A phenylalanine stands out on one face of the sporulation protein YabP from Bacillota, its aromatic ring set among strands where aliphatic side chains mix with polar ones. The binder considered here is an antibody Fv, with heavy (HC) and light (LC) variable domains each numbered sequentially. All structures and binding effects described are computed, and none is measured.

Target sequence: MEDKIIQILSLENRERLNITGVEKVDNFNDEVVILSTNKGKLTIKGINLTINKLNVDEGKITTNGQINSLIYTENNKEKVGLIKKLFR

Starting design: VH: QVQLVQSGAEVKKPGASVKVSCRASGYTPKYYFLHWVRQAPGQGLEWMGWSLTGSGSTNYTQKFQGRVTLTTDTSINTAYMELSRLRPDDTAVYYCARNYGDVSEHGGLDPWGQGTLVTVSS VL: QSVLTQPPSASGSPGQSVTISCTGTSNDIGGYNYVSWYQHHPGKAPKLMIYEVSKRPSGVPDRFSGSKSGNTASLTVSGLQAEDEADYYCNSRAPGSAAVFGGGTKLTVL

The two are predicted to dock like this:
Amino acid sequence: MEDKIIQILSLENRERLNITGVEKVDNFNDEVVILSTNKGKLTIKGINLTINKLNVDEGKITTNGQINSLIYTENNKEKVGLIKKLFR
Amino acid sequence: QVQLVQSGAEVKKPGASVKVSCRASGYTPKYYFLHWVRQAPGQGLEWMGWSLTGSGSTNYTQKFQGRVTLTTDTSINTAYMELSRLRPDDTAVYYCARNYGDVSEHGGLDPWGQGTLVTVSS
Amino acid sequence: QSVLTQPPSASGSPGQSVTISCTGTSNDIGGYNYVSWYQHHPGKAPKLMIYEVSKRPSGVPDRFSGSKSGNTASLTVSGLQAEDEADYYCNSRAPGSAAVFGGGTKLTVL
């Protein structure tokens, strides 16, 4: 069995979040970070969110702040473009 | 060596718009935070906002909401700051500056562009 | 929105040390570890001297140091030299992913 990319998500003290397998940063502000990942769309909600380190070539991101939720959405790559058009 | 090169000086009348370009050369990651900072004559530095290149995410101070638009054309490594409804007190040197080192939101600003003087006079 | 408070001027003799303060609130300097300091000579772009409170970028001599305590950040310049005469600005992250500069300090080398 062969998996080419293993995503690791590490949340320390609900304050520091490290994620691998990141393909694109879709949106960022201090309340929400939206990522396209090898395991689908990941929506992170919180308070005072920052990007401390971003290396998309390595597929890695570190986010700090108070992390309130992390939600994976099933991979709907065909619908992502349509959703962006409907909301902006 | 990474360089930011800005467009040249502009003279505008009140009510007009100005669009300042900032082109990155040298090694340029797909994503970086590009900040815009201005300095009016005899004044200090004033932060205007940032854009996260590659994502389209932007942030502006409330003072500039509705008048400033930050955009990027990643195909030519160029960012733009457009300021509309210009007033004489918008006369300033406008700088672009990117994050230092690893891509981070507020980890310091280096390098800076050379600055673009925008003069707004009637 | 707010401007961080710096003394408008500071001075020292060659070889001495000078500390420039930068005072904000618990919502900016006190709330984040994202303080940076910029040296600004007239006619040039600002130069990054300190980032993330106390880190020096490559090429900045170790006689420049940064720290913070509570809501006040400090830049210390030791072994003052004539080329250190410039304007110095602090900057901090602020709420809403914003940033704010201090009003600036003119450092004079006597």

Binder residues carry the prefix HC or LC, and residues without a prefix belong to the target.

## Mutant 1: three contact residues

The first mutant is HC S55D + HC E105L + LC Y32M. HC Ser55 rests against Val25, HC Glu105 lies on Phe28 and pairs backbones with Ile51, and LC Tyr32 packs against and hydrogen-bonds to Asn48. Predicted affinity falls steeply, and no reliable complex emerges. Placing a charge beside the nonpolar Val25 may be costly, but the changes cannot be separated.

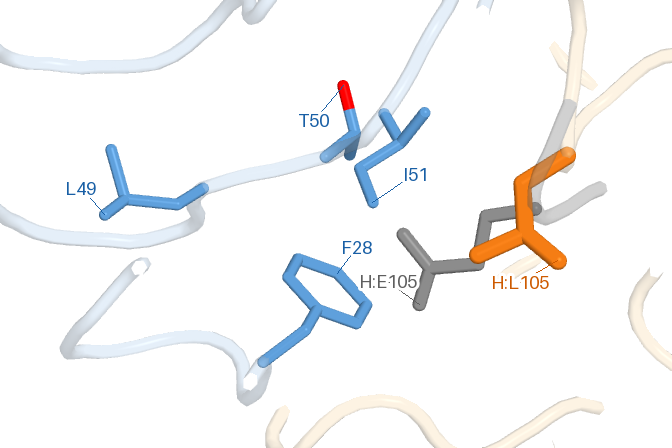
HC E105L, overlaid on the earlier pose near Phe28 and Ile51, with the old side chain gray, the new one orange and target residues blue. Only one of the repeated predictions is pictured each time, with dashes for its possible hydrogen bonds; some don't hold up in repeat predictions, and the text doesn't count them.

## Mutant 2: the CDR3 loops

In HC S104T + LC R93G + LC G96F, the original HC Ser104 touches Asn52, LC Arg93 contacts Thr50 and the Leu49 backbone, and the LC Gly96 backbone bonds to Asp30. The mutant scores far below the start, with its placement uncertain. Removing one glycine and introducing another could reshape CDR-L3.

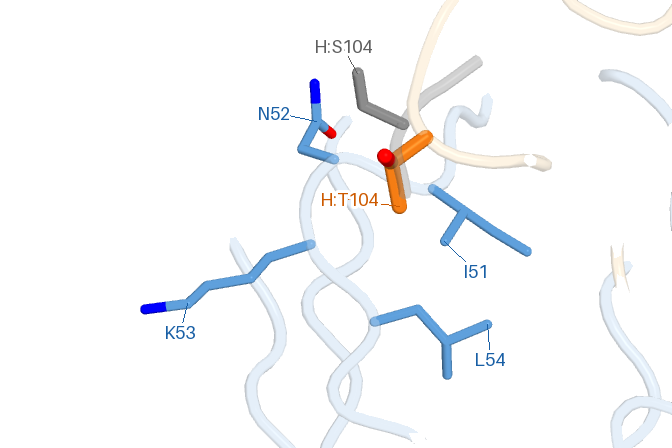
HC S104T beside Ile51, Asn52, Lys53 and Leu54.

## Mutant 3: the CDR1 loops

HC Y27I + HC K30M + LC Y32W alters HC Tyr27 and HC Lys30, which graze Asp57 and Glu23 respectively, along with the tyrosine on Asn48. Predicted binding is essentially unchanged. Neither new HC residue holds a contact. LC Trp32 packs on Asn48 without the hydrogen bond, and LC Arg93 loses its bond to Leu49, so both bonds appear dispensable.

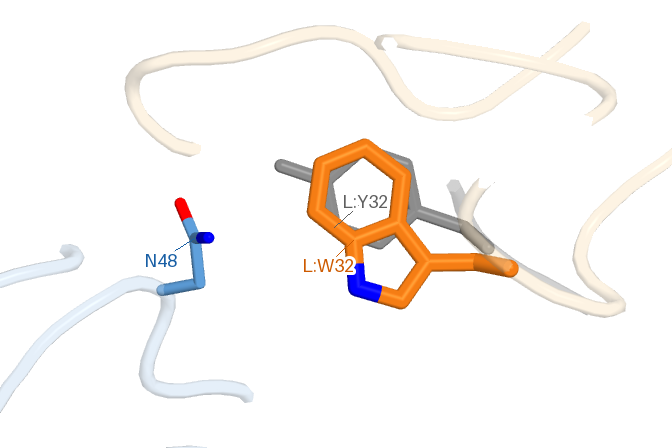
LC Y32W next to Asn48.

## Mutant 4: two tyrosines and a glycine

Next comes HC Y31R + LC Y34F + LC G96T. HC Tyr31 lies against Lys24, Val25, Leu54 and Val56 and bonds to the Val25 backbone, while LC Tyr34 bonds to Asn52 and LC Gly96 to Asp30. The combination is expected to hurt badly, and the model cannot settle on a pose. Arginine seems ill suited to a largely aliphatic patch bordered by lysine, though either LC change could contribute.

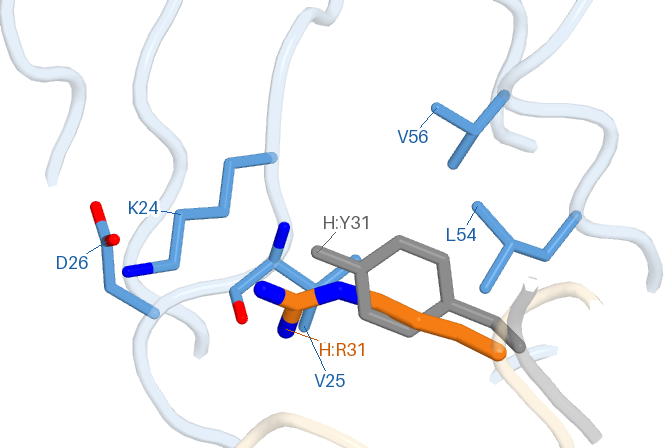
HC Y31R, overlaid on the earlier pose near Lys24, Val25, Leu54 and Val56.

## Mutant 5: aliphatic side chains

HC Y31L + LC Y32V replaces the tyrosines on the Val25 patch and on Asn48. Predicted binding is greatly reduced, leaving no trustworthy interface. Hydrophobicity alone is apparently insufficient, and one or both positions may need the reach of a ring.

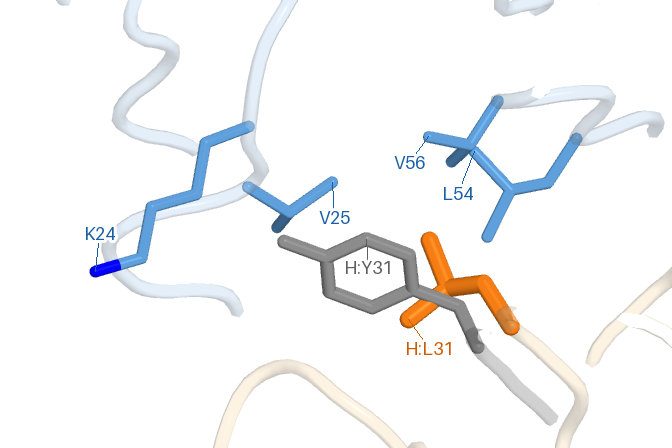
HC Y31L with Lys24, Val25, Leu54 and Val56.

## Mutant 6: around Phe28 and Asp30

HC W50K + LC P95R + LC S97Y changes HC Trp50, which packs on Phe28, LC Pro95, which has no steady contact, and LC Ser97, which bonds to the Asp30 backbone. This is expected to be a much weaker binder, and its pose is unresolved. Lysine probably covers the phenyl ring poorly, although the CDR-L3 changes may also matter.

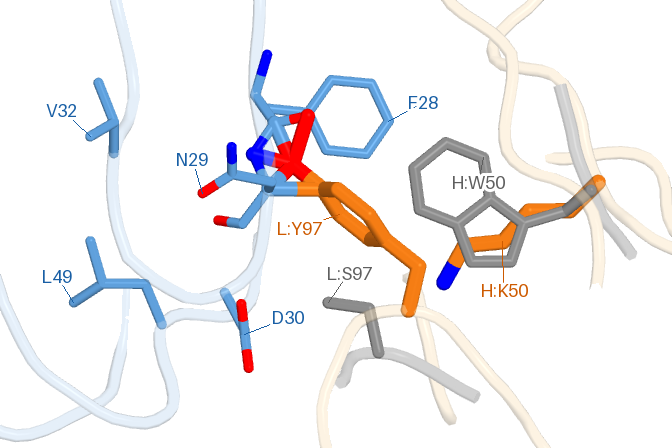
LC S97Y and HC W50K near Phe28, Asn29, Asp30 and Leu49.

## Mutant 7: two serines and a glycine

The starting design is now given HC S57L + LC G31Y + LC S97N. HC Ser57 bonds to Asn27 and the Phe28 backbone, LC Gly31 makes no steady contact, and LC Ser97 bonds to Asp30. Predicted affinity rises sharply, making this the best design so far.

The pose shifts. HC Leu57 lies across Val25, Asp26 and Asn27, and LC Tyr31 meets Asn48 and Gly65. LC Asn97 packs on Phe28, Thr50 and Ile51 and bonds to the Ile51 backbone. HC Leu52 also reaches Leu54, while HC Asp102 loses its salt bridge to Lys53. Broader packing plausibly outweighs the lost polar contacts, but the gain belongs to the three changes together.

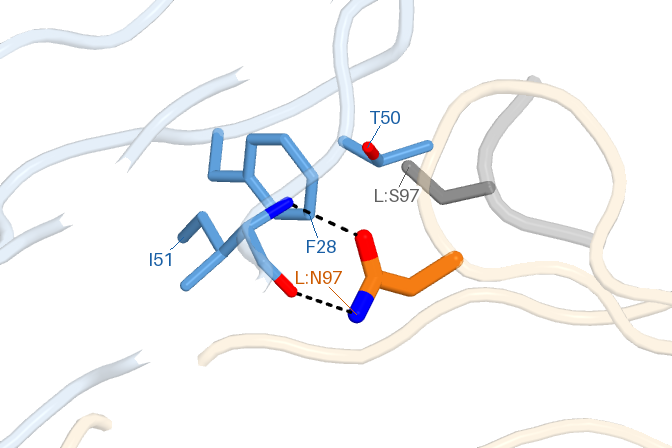
LC S97N by Phe28, Thr50 and Ile51, with the old binder overlaid on the new pose.

## Mutant 8: arginine to lysine

LC R93K is tested alone. In the shifted pose, LC Arg93 packs on Thr50 and bonds to Asn52 and the Ile51 backbone. The mutant scores level with the best design so far and is not adopted. Lysine reproduces these contacts, suggesting that either long, basic hydrogen-bond donor serves.

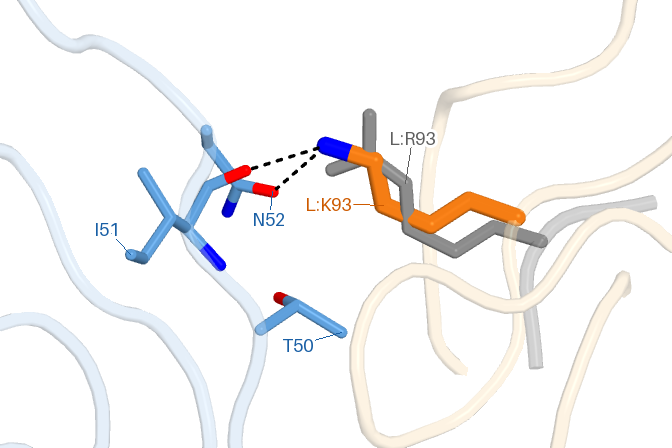
LC R93K alongside Thr50, Ile51 and Asn52.

## Mutant 9: the CDR-H1 aromatics

HC Y31W + HC F33G enlarges the ring on Val25, Leu54 and Val56 and removes the ring on Phe28 and Ile51. Predicted affinity falls heavily, and no dependable binding mode is found. Glycine would leave a hydrophobic gap and tryptophan may crowd its patch, so either could be responsible.

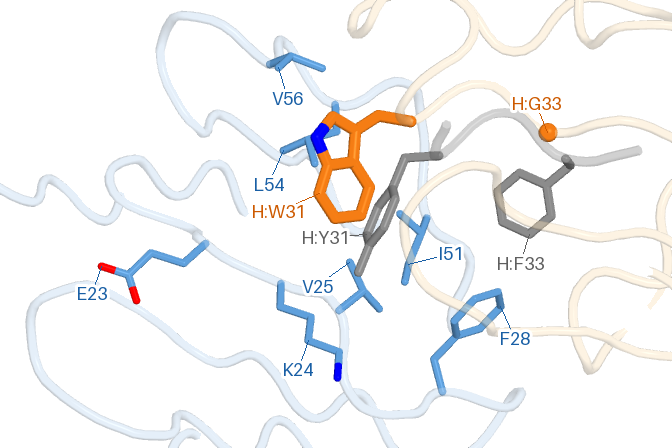
HC Y31W and HC F33G with Val25, Phe28, Ile51, Leu54 and Val56.

## Mutant 10: a leucine and a proline

In HC L57I + LC P95S, the outgoing leucine spans Val25 to Asn27, and the proline now packs on Asp30 and Asn48. The result scores far below the best design so far. HC Ile57 retains only Asn27, LC Ser95 merely brushes Asp30, and LC Arg93 loses Thr50 and Ile51. Isoleucine's earlier branching may spoil the fit, while losing proline may loosen CDR-L3.

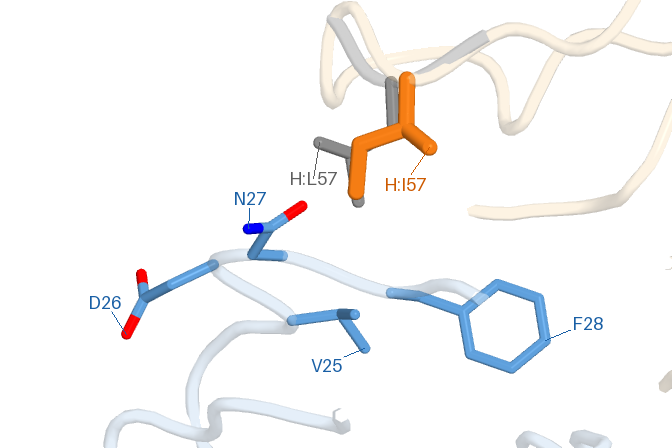
HC L57I against Val25, Asp26, Asn27 and Phe28.

## Mutant 11: asparagine to glycine

LC N97G removes the side chain that meets Phe28, Thr50 and Ile51. On its own, it is expected to hurt severely, and the complex can no longer be modelled with confidence. The asparagine likely acts as an anchor, its compact amide both filling space and bonding to the target backbone.

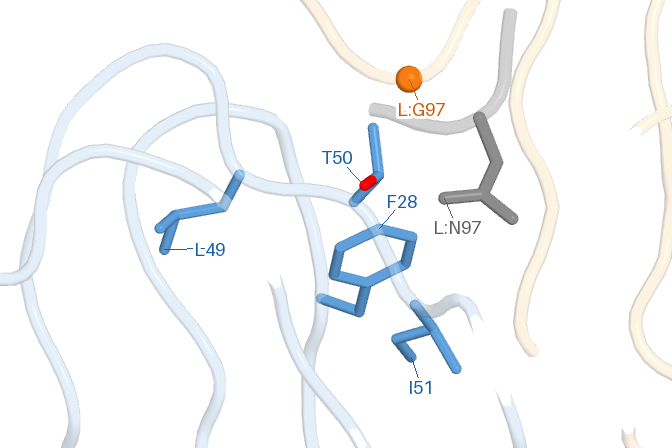
LC N97G, overlaid on the earlier pose near Phe28, Thr50 and Ile51.

## Mutant 12: the end of CDR-L1

LC V35F concerns a valine with no steady target contact. Predicted binding is improved, and the change is carried forward. LC Phe35 makes no steady contact either, while HC Tyr31 loses Leu54 and LC Tyr32 loses Thr50 and a bond to Asn48. The contacts do not explain the gain, which may arise within the antibody.

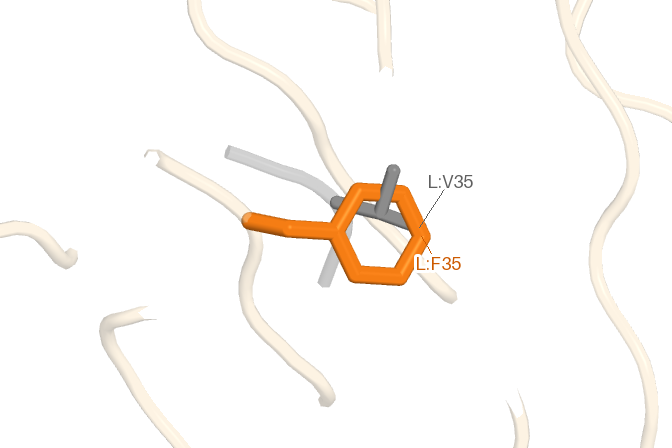
LC V35F, with no target residue close enough to draw.

## Mutant 13: the interface rim

HC K30S + LC I29Y replaces a lysine that now grazes Asp57 and an isoleucine without steady contact. The mutant is expected to be a stronger binder and becomes the best design so far. HC Ser30 hydrogen-bonds to Asp57, whereas LC Tyr29 holds no contact at this stage. A short hydroxyl side chain may meet the carboxylate more consistently than a flexible lysine, though an indirect tyrosine effect remains possible.

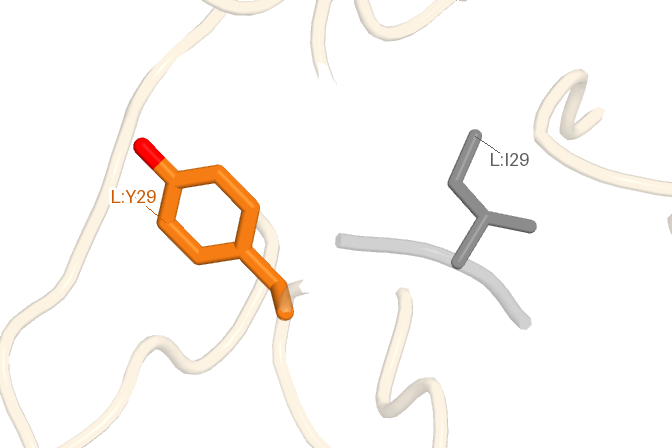
LC I29Y, with the old binder overlaid on the new pose and no target residue within drawing range.

## Mutant 14: prolines and glycines

HC P29L + HC E105G + LC G30F follows. HC Pro29 skims Asp57, HC Glu105 now pairs backbones with Asn52 and packs on Lys53, and LC Gly30 has no steady partner. Predicted binding is sharply reduced, with no credible pose. Each change alters backbone freedom, so disturbed loop shapes are a plausible cause.

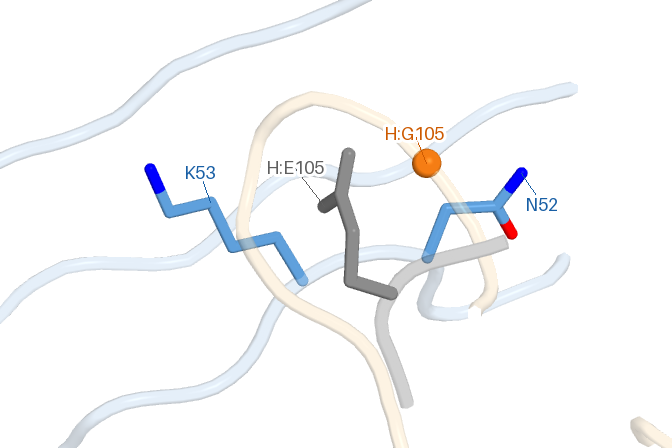
HC E105G, overlaid on the earlier pose beside Asn52 and Lys53.

## Mutant 15: small CDR3 residues

HC G101L + HC G107D + LC A99V enlarges three residues that lack steady target contacts. Predicted affinity rises, and all three changes are kept. HC Leu101 packs on Asn52 and pairs backbones with Leu54, while the other two still hold no contact. The HC Asp102 backbone gains a bond to Asn55, and HC Glu105 forms a salt bridge with Arg16. Replacing the glycines may steady CDR-H3 along the target strand.

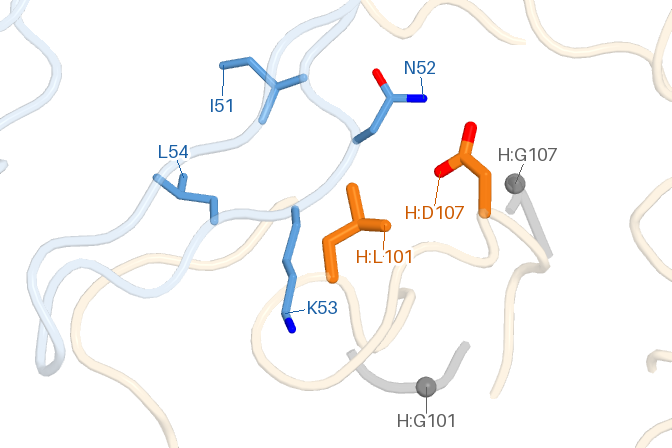
HC G101L and HC G107D near Ile51 to Leu54, with the old binder overlaid on the new pose.

## Mutant 16: larger polar groups

HC S30R + HC F33Y + HC D102E changes the serine bonded to Asp57, the ring on Phe28 and Ile51, and the aspartate whose backbone bonds to Asn55. It scores far below the best design so far, and its position on the target is undetermined. The added hydroxyl may intrude on a nonpolar contact, or arginine may be too long for the serine's place.

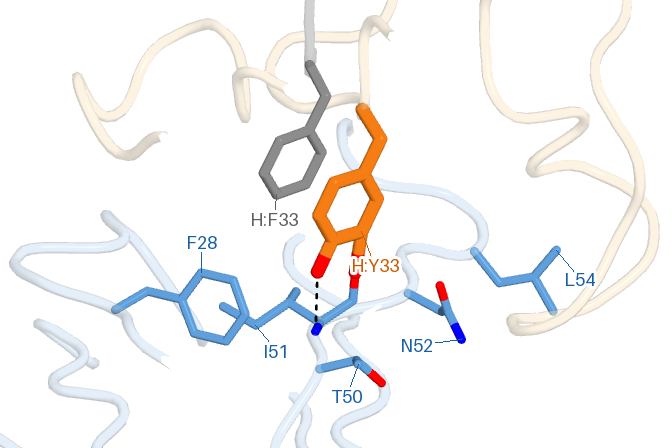
HC F33Y among Phe28, Thr50, Ile51, Asn52 and Leu54.

## What the site favors

Mutant 15 is the best design overall, scoring far above the start with a confidently predicted interface. It carries HC K30S + HC S57L + HC G101L + HC G107D + LC I29Y + LC G31Y + LC V35F + LC S97N + LC A99V.

Final design: VH: QVQLVQSGAEVKKPGASVKVSCRASGYTPSYYFLHWVRQAPGQGLEWMGWSLTGSGLTNYTQKFQGRVTLTTDTSINTAYMELSRLRPDDTAVYYCARNYLDVSEHDGLDPWGQGTLVTVSS VL: QSVLTQPPSASGSPGQSVTISCTGTSNDYGYYNYFSWYQHHPGKAPKLMIYEVSKRPSGVPDRFSGSKSGNTASLTVSGLQAEDEADYYCNSRAPGNAVVFGGGTKLTVL

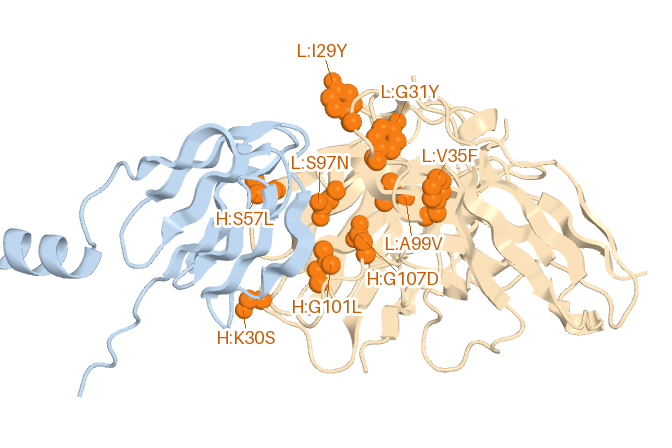
The final complex, with the target pale blue, the binder pale orange and side chains that differ from the start as orange spheres.

The predictions favor covering two hydrophobic patches. Phe28 takes the rings of HC Phe33 and HC Trp50, with the former also on Ile51. The patch of Val25, Leu54 and Val56 takes HC Tyr31, flanked by leucines at HC 52 and 57.

They also favor hydrogen bonds to the target backbone from Leu49 to Leu54, supplied by LC Gly96, LC Asn97 and HC Leu101. The asparagine has the most direct support, since its removal alone causes a large predicted loss. At the rim, the favored arrangement has a small hydroxyl at HC 30 for Asp57, an acid at HC 105 for Arg16, and LC Tyr29 and LC Pro95 against Asn48.

The predictions discourage glycine at LC 97. More tentatively, because these changes were tested in combination, they argue against replacing the HC aromatics on either patch, putting charges on those patches, using isoleucine at HC 57, or disturbing LC Pro95 and LC Gly96.